Target, a DUF982 domain-containing protein from Rhizobium: MALDTFEHPIYAQRKYFVQEVAGLDDVFDFLDEWPQEKRGITYEVMLDACRKAANRQLPASVVAANFSRFLKKHGKLADMEDVPLHLRRVSDRNVSGI

Starting antibody Fv: VH: QVQLQESGPGLVKPSETLSLTCTVSGFSKGGFARHWVRQAPGKGLEWLGVIRIYGVTLYNTPFTSRLTISVDTSKNQFSLKLSSVTAADTAVYYCARGLDLALQHWGQGTLVTVSS VL: EIVLTQSPDFQSVTPKEKVTITCRASQSVGRRFHWYQQKPDQSPKLLIKHATTLDSGIPSRFSGSGSGTDFTLTINSLEAEDAATYYCQQRVNGLITFGQGTKLEIK

This is the structural model for those sequences.
């Protein structure tokens, strides 16, 4: 498992689709499009965590946890019911994820 | 409403540095995914790289040693520098803006010819 | 590197007919996949994002399907203005590649 890859994908609700967030690059792609007027303290903390992880100063699992919390706080964490079927993965332990 | 415009010299000598600027109008400053794409005459599209929020860059593999993408937020501009150019770098260069994870907005493109 | 291979490279088409263009990825890209149209002497234009979602303002005669490695762009009733080159595009781990293009010309 790469250091910047998540053990389990996170599903972020977008205006027209659900984004599968499977690693650090996907989090950066999400944050790049976050509305400028909503870039407050929680956004800056999230972005700083991503920068630290890119510099191998923070584990990917911590970024994943922080990002899930960020999405939940802003109402952007998709429930499994809302995740399109083609994004749902079967694991060898019967858990959603990679 | 977002508009992108490429500018820079249309002729560059071999071994020199190709330098282009993209000026963005119609949206506020901030961290936005900003891309460069090129198209050699009669050929397909080739992605060069992106500059992300806080200046985080990602370059297409063949260009990692020659390409620099930078941003000037005070002028709402981002730039491309490609060093050590050859005739193979002759192309139309486009700047583009990411939205919904796709390249939503494109400049009109500018032809750069590498010739002595 | 993920390679996108389009079929066909070129097609001469008749107005009002159905046209199908395919794109195959060398490894799975999920739905991190988009289609662009480029008319002669113009910039590329986004048609379809995330494999199936039409961009705003794109006519409903365009549709996209697929996920993983096999993708299809369909034009249900071709218009003369649809003569263009079409490119597929993937974005996995932030890296972008395009297919080689499919040129459609009107007979």
């Amino acid at each position: 498992m790469a250091l910047d890859t998540f053990e389990h994908p996170i599903y972020a609700q977008r205006k027209y689709f659900v984004q599968e967030v499977a690693g650090l690059d996907d989090v950066f792609d999400f944050l790049d499009e976050w509305p400028q007027e909503k870039r407050g303290i929680t956004y800056e903390v999230m972005l700083d965590a991503c920068r630290k992880a890119a510099n191998r100063q923070l584990p990917a699992s911590v970024v994943a946890a922080n990002f899930s919390r960020f999405l939940k706080k802003h109402g952007k964490l998709a429930d499994m019911e809302d995740v399109p079927l083609h994004l749902r993965r079967v694991s060898d332990r019967n858990v959603s994820g990679i | 409403q977002v508009q992108l415009q490429e500018s820079g010299p249309g002729l560059v000598k071999p071994s020199e540095t190709l330098s282009l600027t993209c000026t963005v109008s119609g949206f506020s400053k901030g961290g936005f995914a900003r891309h460069w794409v090129r198209q050699a005459p009669g050929k397909g599209l080739e992605w060069l790289g992106v500059i992300r929020i806080y200046g985080v860059t990602l370059y297409n593999t063949p260009f990692t040693s020659r390409l620099t993408i930078s941003v000037d937020t005070s002028k709402n501009q981002f730039s491309l520098k490609l060093s050590s150019v050859t005739a193979a770098d002759t192309a139309v260069y486009y700047c583009a803006r990411g939205l919904d994870l796709a390249l939503q907005h494109w400049g009109q493109g500018t032809l750069v010819t590498v010739s002595s | 590197e993920i390679v996108l291979t389009q079929s066909p490279d070129f097609q001469s088409v008749t107005p009002k007919e159905k046209v199908t263009i395919t794109c195959r990825a060398s490894q799975s890209v999920g739905r991190r996949f988009h289609w662009y149209q480029q008319k002669p002497d113009q910039s590329p234009k986004l048609l379809i994002k995330h494999a199936t979602t039409l961009d705003s303002g794109i006519p409903s005669r365009f549709s996209g399907s697929g996920s993983g490695t096999d993708f299809t762009l369909t034009i249900n009733s071709l218009e003369a203005e649809d003569a263009a080159t079409y490119y597929c595009q993937q974005r996995v781990n932030g890296l972008i590649t395009f297919g080689q293009g499919t040129k459609l010309e009107i007979k």

The site centers on an acidic helix bearing D25, D26, D29, D32 and E33, with nonpolar surface at F17, F28 and L47. Binder residues take the prefix H: (heavy) or L: (light), target residues have none, and numbering is sequential along each chain. Every structure and outcome here is computed, and none comes from measurement. Each step modifies the parent sequence, the best design up to that point.

## Step 1: H:A33Y

Predicted binding after H:A33Y is far worse than that of the parent sequence. The CDR-H1 alanine just grazes D32, and the variant cannot be placed reliably on the target. A ring may be too large for this spot, and alanine stays.

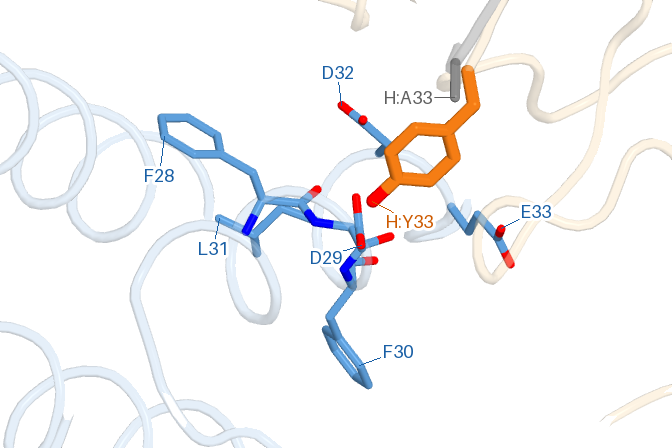
H:A33Y overlaid on the parent pose near F28, D29 and D32, with the old side chain gray, the new orange and target residues blue. The close-ups each come from a single predicted structure, whose polar contacts are dashed; some don't hold up in repeat predictions, and the text doesn't count them.

## Step 2: H:V56D and L:R31Q

Against the parent sequence, H:V56D with L:R31Q likely ties on modelled binding. In CDR-H2, aspartate gives up valine's contact with F28, while in CDR-L1, glutamine keeps arginine's contact with H86 and adds a hydrogen bond. Loss and gain may cancel, and neither replacement is kept.

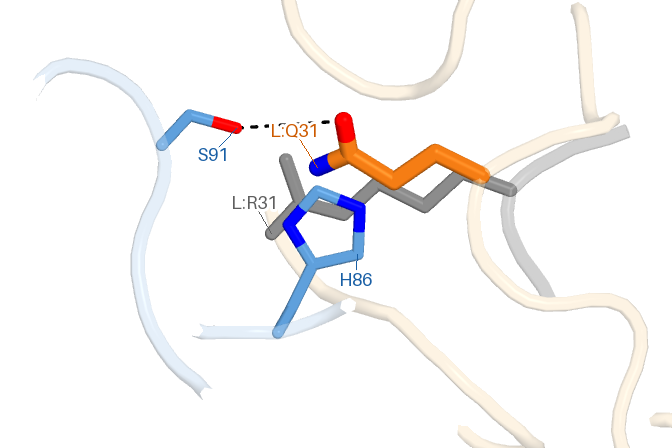
L:R31Q beside H86 and S91.

## Step 3: H:Y54G

With H:Y54G introduced, predicted affinity rises. The CDR-H2 tyrosine lies against L47 and R51, which glycine only brushes. H:L99 now meets E33, while H:R52 loses its salt bridge to D29. These contacts hardly explain the gain, though glycine may let the loop settle more comfortably. This variant becomes the parent sequence.

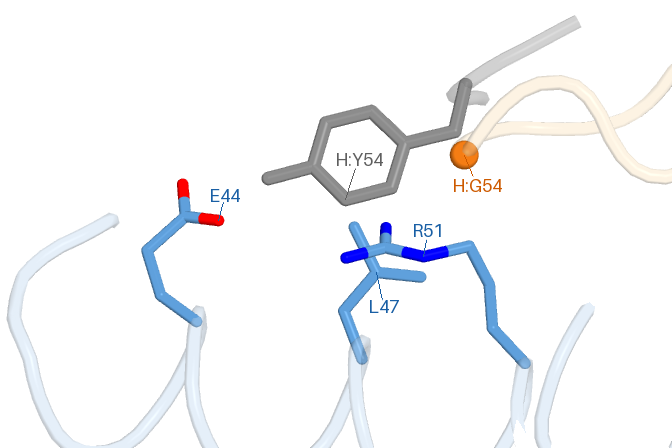
H:Y54G near E44, L47 and R51.

## Step 4: L:G94Y

Introducing L:G94Y sharply lowers expected affinity. The CDR-L3 glycine skims D25, whereas tyrosine rests against it. The added contact does not explain the loss, but a ring could crowd the loop or shield the carboxylate from water. Glycine stays.

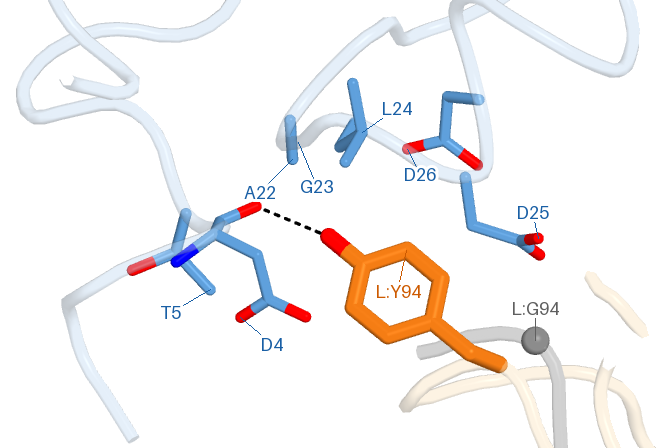
L:G94Y near D4, T5 and D25.

## Step 5: H:L101K and L:R31I

Computed binding after H:L101K and L:R31I is on par with that of the parent sequence. The CDR-H3 leucine nestles among R14, F17, Q19 and D29; lysine instead forms salt bridges to D25, D26 and D29 in a shifted pose. L:I31 lets go of H86. Charge pairing may offset the lost packing, and the parent is unchanged.

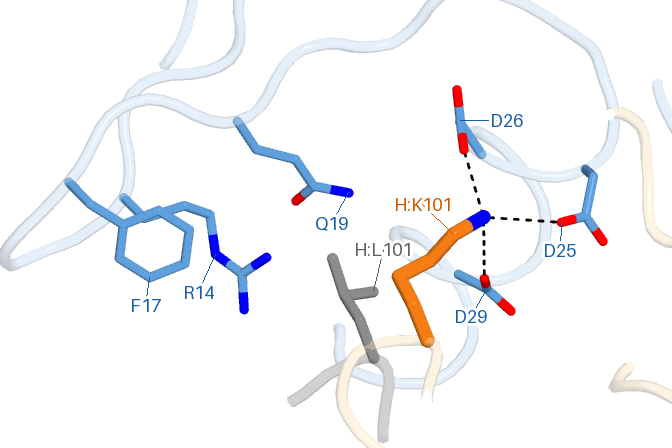
H:L101K among F17, Q19, D25, D26 and D29.

## Step 6: H:I53D and L:R91Y

Against the parent sequence, H:I53D with L:R91Y likely loses heavily on predicted binding. In the parent, H:I53 contacts L31, D32 and L47, and L:R91 pairs with D29. The variant has no dependable pose. Placing an acid beside D32 and removing a salt bridge could each hurt, and both replacements are dropped.

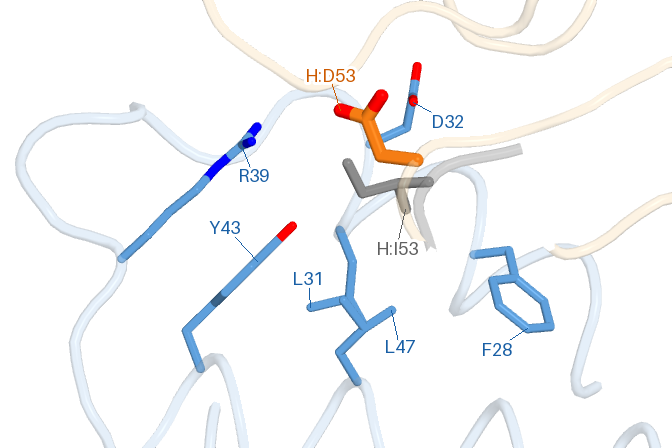
H:I53D overlaid on the parent pose near L31, D32 and L47.

## Step 7: H:L99N and L:R91K

With H:L99N and L:R91K introduced, modelled affinity rises. The CDR-L3 lysine preserves the salt bridge to D29. In CDR-H3, asparagine largely gives up leucine's contact with E33, and H:F32 moves its contact from R39 to E33. Neither replacement can be credited alone, and both carry forward.

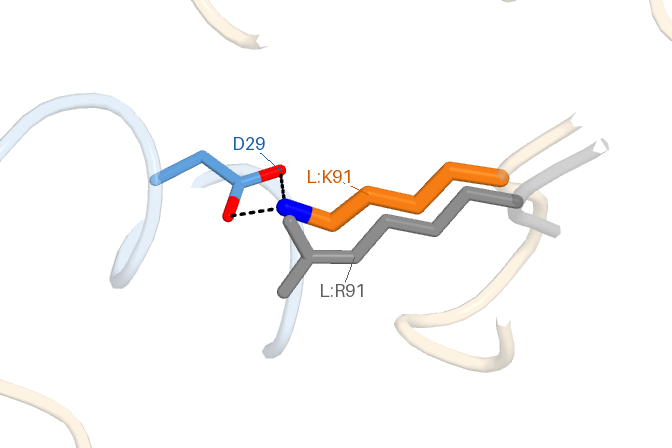
L:R91K beside D29.

## Step 8: H:L101K and L:R32Y

Introducing H:L101K and L:R32Y lowers predicted affinity. The CDR-L1 arginine forms salt bridges with E20 and D26, whereas tyrosine only grazes Q19, D26 and D29. The binder shifts, and this time H:K101 finds no lasting partner to replace leucine's packing. Since H:L101K was part of a tie in step 5, the lost arginine is the likelier cause. Neither is kept.

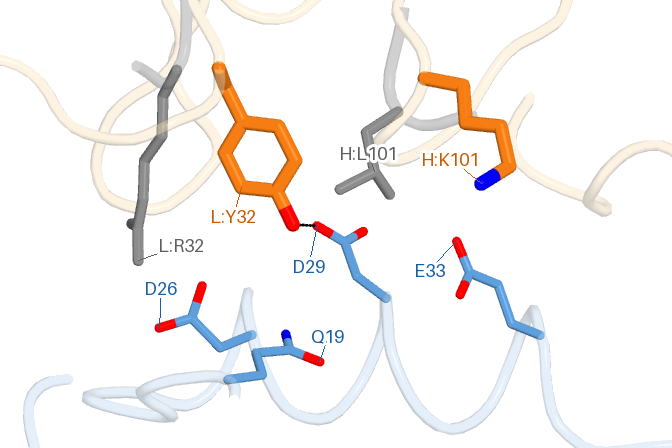
H:L101K and L:R32Y near Q19, D26, D29 and E33, with the parent overlaid on the new pose.

## Step 9: H:R52D

Expected binding after H:R52D is far worse than that of the parent sequence. The CDR-H2 arginine pairs with D25 and leans on F28; with aspartate, no trustworthy pose emerges. Repulsion from the acidic helix is a plausible cause, and arginine stays.

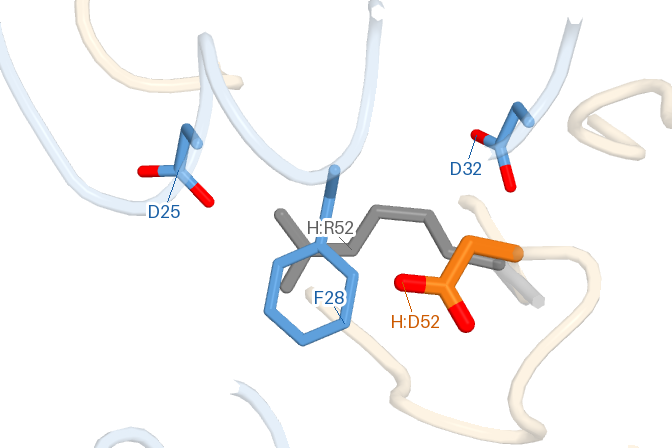
H:R52D overlaid on the parent pose near D25, F28 and D32.

## Step 10: H:L58K and L:G94R

Against the parent sequence, H:L58K with L:G94R likely loses on computed binding. Both original residues lightly brush D25. H:K58 makes no stable contact, while L:R94 lies against D25 and pairs with D4. Further salt bridges appear elsewhere, so the contacts leave the loss unexplained. The pair is dropped.

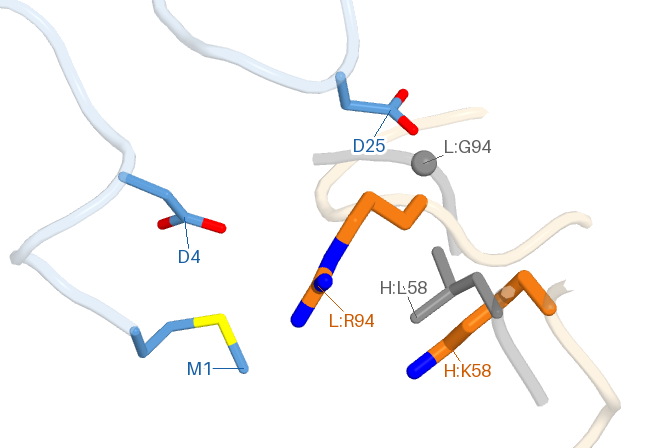
L:G94R and H:L58K near M1, D4 and D25.

## Step 11: H:A33Y and L:K49L

With H:A33Y and L:K49L introduced, predicted affinity falls steeply. Tyrosine makes hydrogen bonds and close contacts with F28, D29 and D32, far beyond alanine's reach, but H:F32 leaves E33 and H:I53 loses its backbone bond to D32. Framework position L:49 engages the target in neither form. As in step 1, the ring probably crowds the helix. The parent stands.

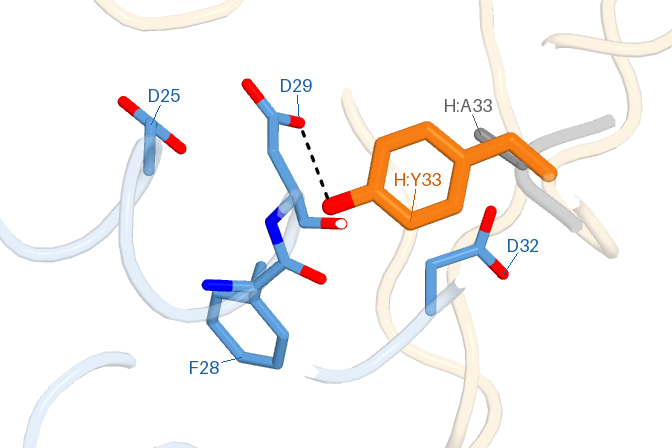
H:A33Y among D25, F28, D29 and D32.

## Step 12: H:L58F and H:G98A

Introducing H:L58F and H:G98A leaves modelled affinity about the same. Phenylalanine reaches L3, D25 and F28, where leucine only skims D25, and H:98 remains at the fringe of E33. H:R52 also gains salt bridges to D29 and D32. The richer interface brings no clear benefit, and neither replacement is kept.

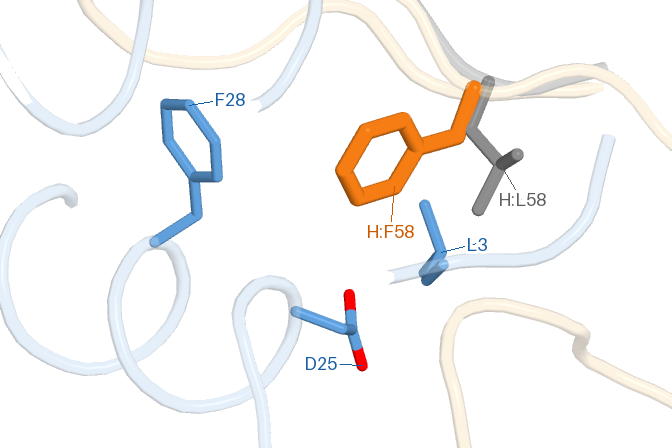
H:L58F near L3, D25 and F28.

## Step 13: H:R52S and L:R32G

Predicted binding after H:R52S and L:R32G is far worse than that of the parent sequence. The arginines' salt bridges to D25, E20 and D26 vanish. The binder docks differently, with serine meeting D32, S96 and I98 and glycine disengaged. This fits an anchoring role for the arginines, which both stay.

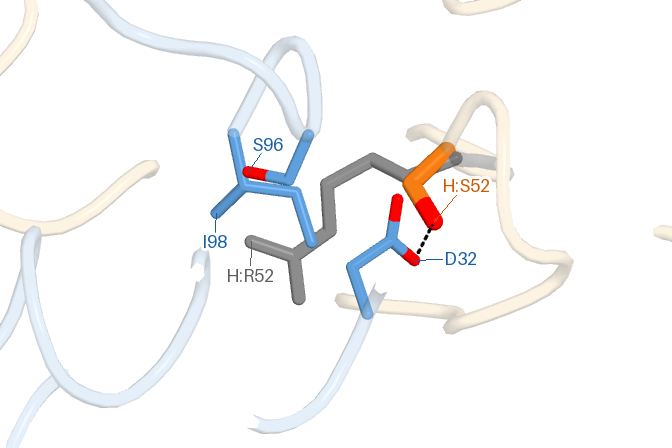
H:R52S near D32, S96 and I98, with the parent overlaid on the new pose.

## Step 14: H:N99L and L:D55E

Against the parent sequence, H:N99L with L:D55E likely ties on expected binding. Leucine regains its contact with E33, and L:55 in CDR-L2 has no regular partner as either acid. The tie hints that L:R91K mattered more in step 7, without proving it. The parent is unchanged.

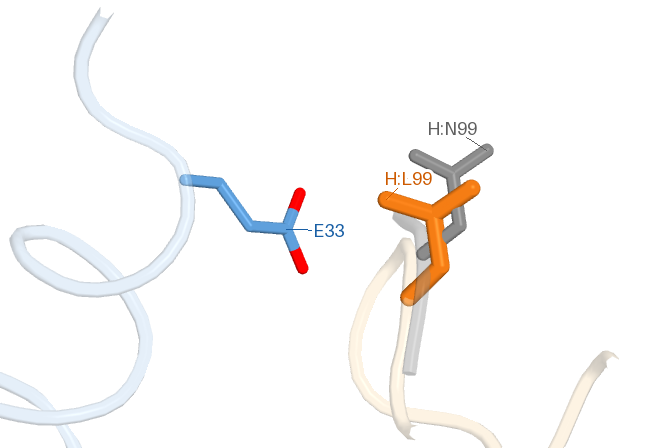
H:N99L beside E33.

## Step 15: H:G98Q and L:R31W

With H:G98Q and L:R31W introduced, computed affinity rises. Where the CDR-H3 glycine merely brushes E33, glutamine hydrogen-bonds to D29. Tryptophan trades arginine's contact with H86 for L87 and R89, whose long side chains can lie along an indole ring. Either change may drive the gain, and both carry forward.

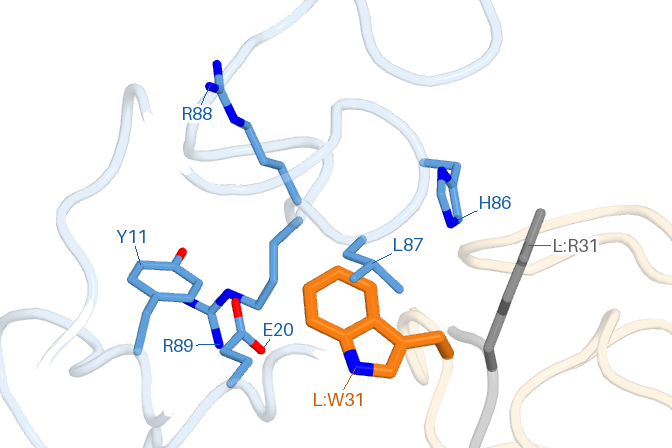
L:R31W near H86, L87 and R89.

## Step 16: H:F32L and H:I53L

Introducing H:F32L and H:I53L lowers predicted affinity. H:32 keeps its backbone bond to D32, while H:53 retains L47 but swaps D32 for L31 as the binder shifts. Side-chain shape may matter here, though the contacts give no clear cause. Both are dropped.

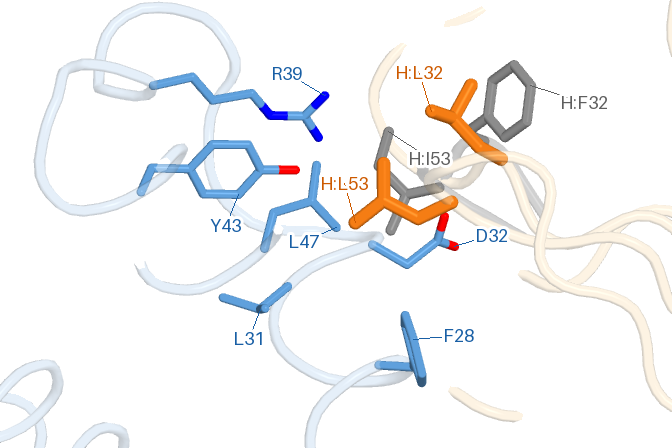
H:I53L and H:F32L near L31, D32, R39 and L47.

## Step 17: H:N99H and H:D100S

Modelled binding after H:N99H and H:D100S is on par with that of the parent sequence. H:99 still just grazes E33. Serine removes a negative charge near E33 and keeps the backbone hydrogen bond to it, suggesting that the main chain does the work at H:100. Neither is kept.

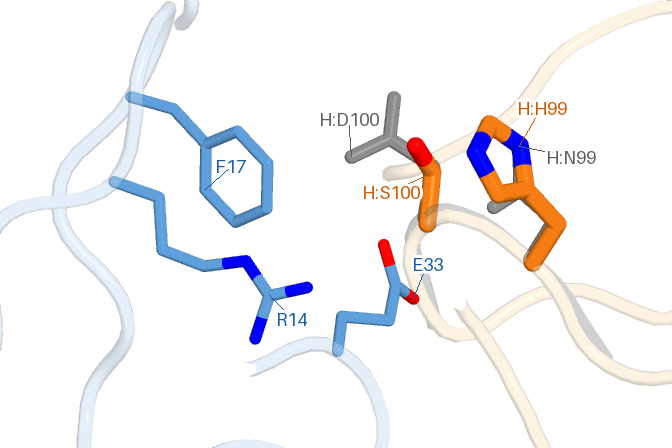
H:D100S and H:N99H near R14, F17 and E33.

## Step 18: H:I53T

Against the parent sequence, H:I53T likely ties on predicted binding. In a shifted pose, threonine loses L47 but contacts L31 and D32, bonds to D32 through its backbone and hydrogen-bonds to Y43. Polar contacts may make up for lost nonpolar surface. Isoleucine stays.

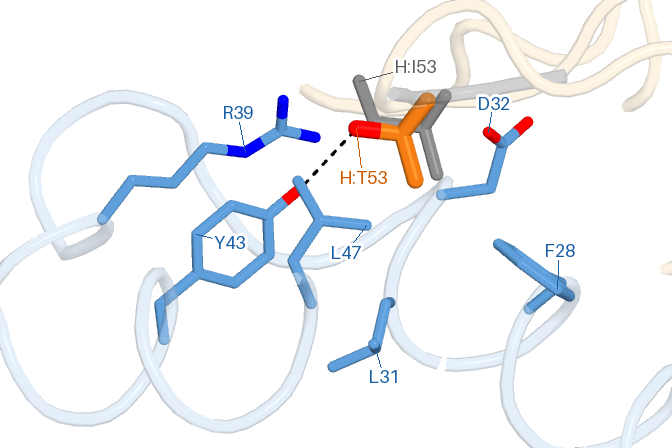
H:I53T near L31, D32, Y43 and L47.

## The best design and what the target favors

The best design of the series: VH: QVQLQESGPGLVKPSETLSLTCTVSGFSKGGFARHWVRQAPGKGLEWLGVIRIGGVTLYNTPFTSRLTISVDTSKNQFSLKLSSVTAADTAVYYCARQNDLALQHWGQGTLVTVSS VL: EIVLTQSPDFQSVTPKEKVTITCRASQSVGWRFHWYQQKPDQSPKLLIKHATTLDSGIPSRFSGSGSGTDFTLTINSLEAEDAATYYCQQKVNGLITFGQGTKLEIK

It carries H:Y54G, H:G98Q, H:L99N, L:R31W and L:R91K. Its interface is modelled with confidence, and its predicted binding is far better than that of the start.

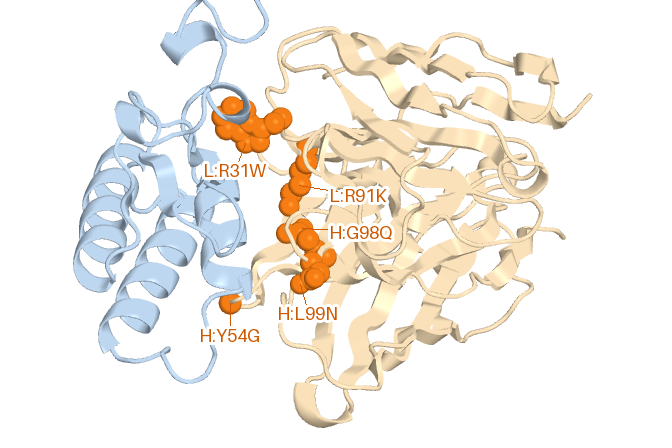
The whole complex, target pale blue and binder pale orange, with side chains that differ from the start as orange spheres.

The predictions favor positive charges placed precisely against the acidic site: H:R52 at D25, L:R32 at E20 and D26, and L:K91 at D29. Around them, nonpolar side chains cover the rest, with H:I53 on L47, H:V56 on F28 and H:L101 by F17, although some polar replacements at these positions appear in ties. Glycine is preferred to tyrosine at H:54. A hydrogen-bonding glutamine at H:98 and an aromatic tryptophan at L:31 are favored as a pair, while H:99 and H:100 look tolerant.

The predictions argue against bulky residues at H:33 and L:94, acids at H:52 and probably H:53, and removal of the anchoring arginines. Extra contacts or extra positive charge alone do not assure better predicted binding.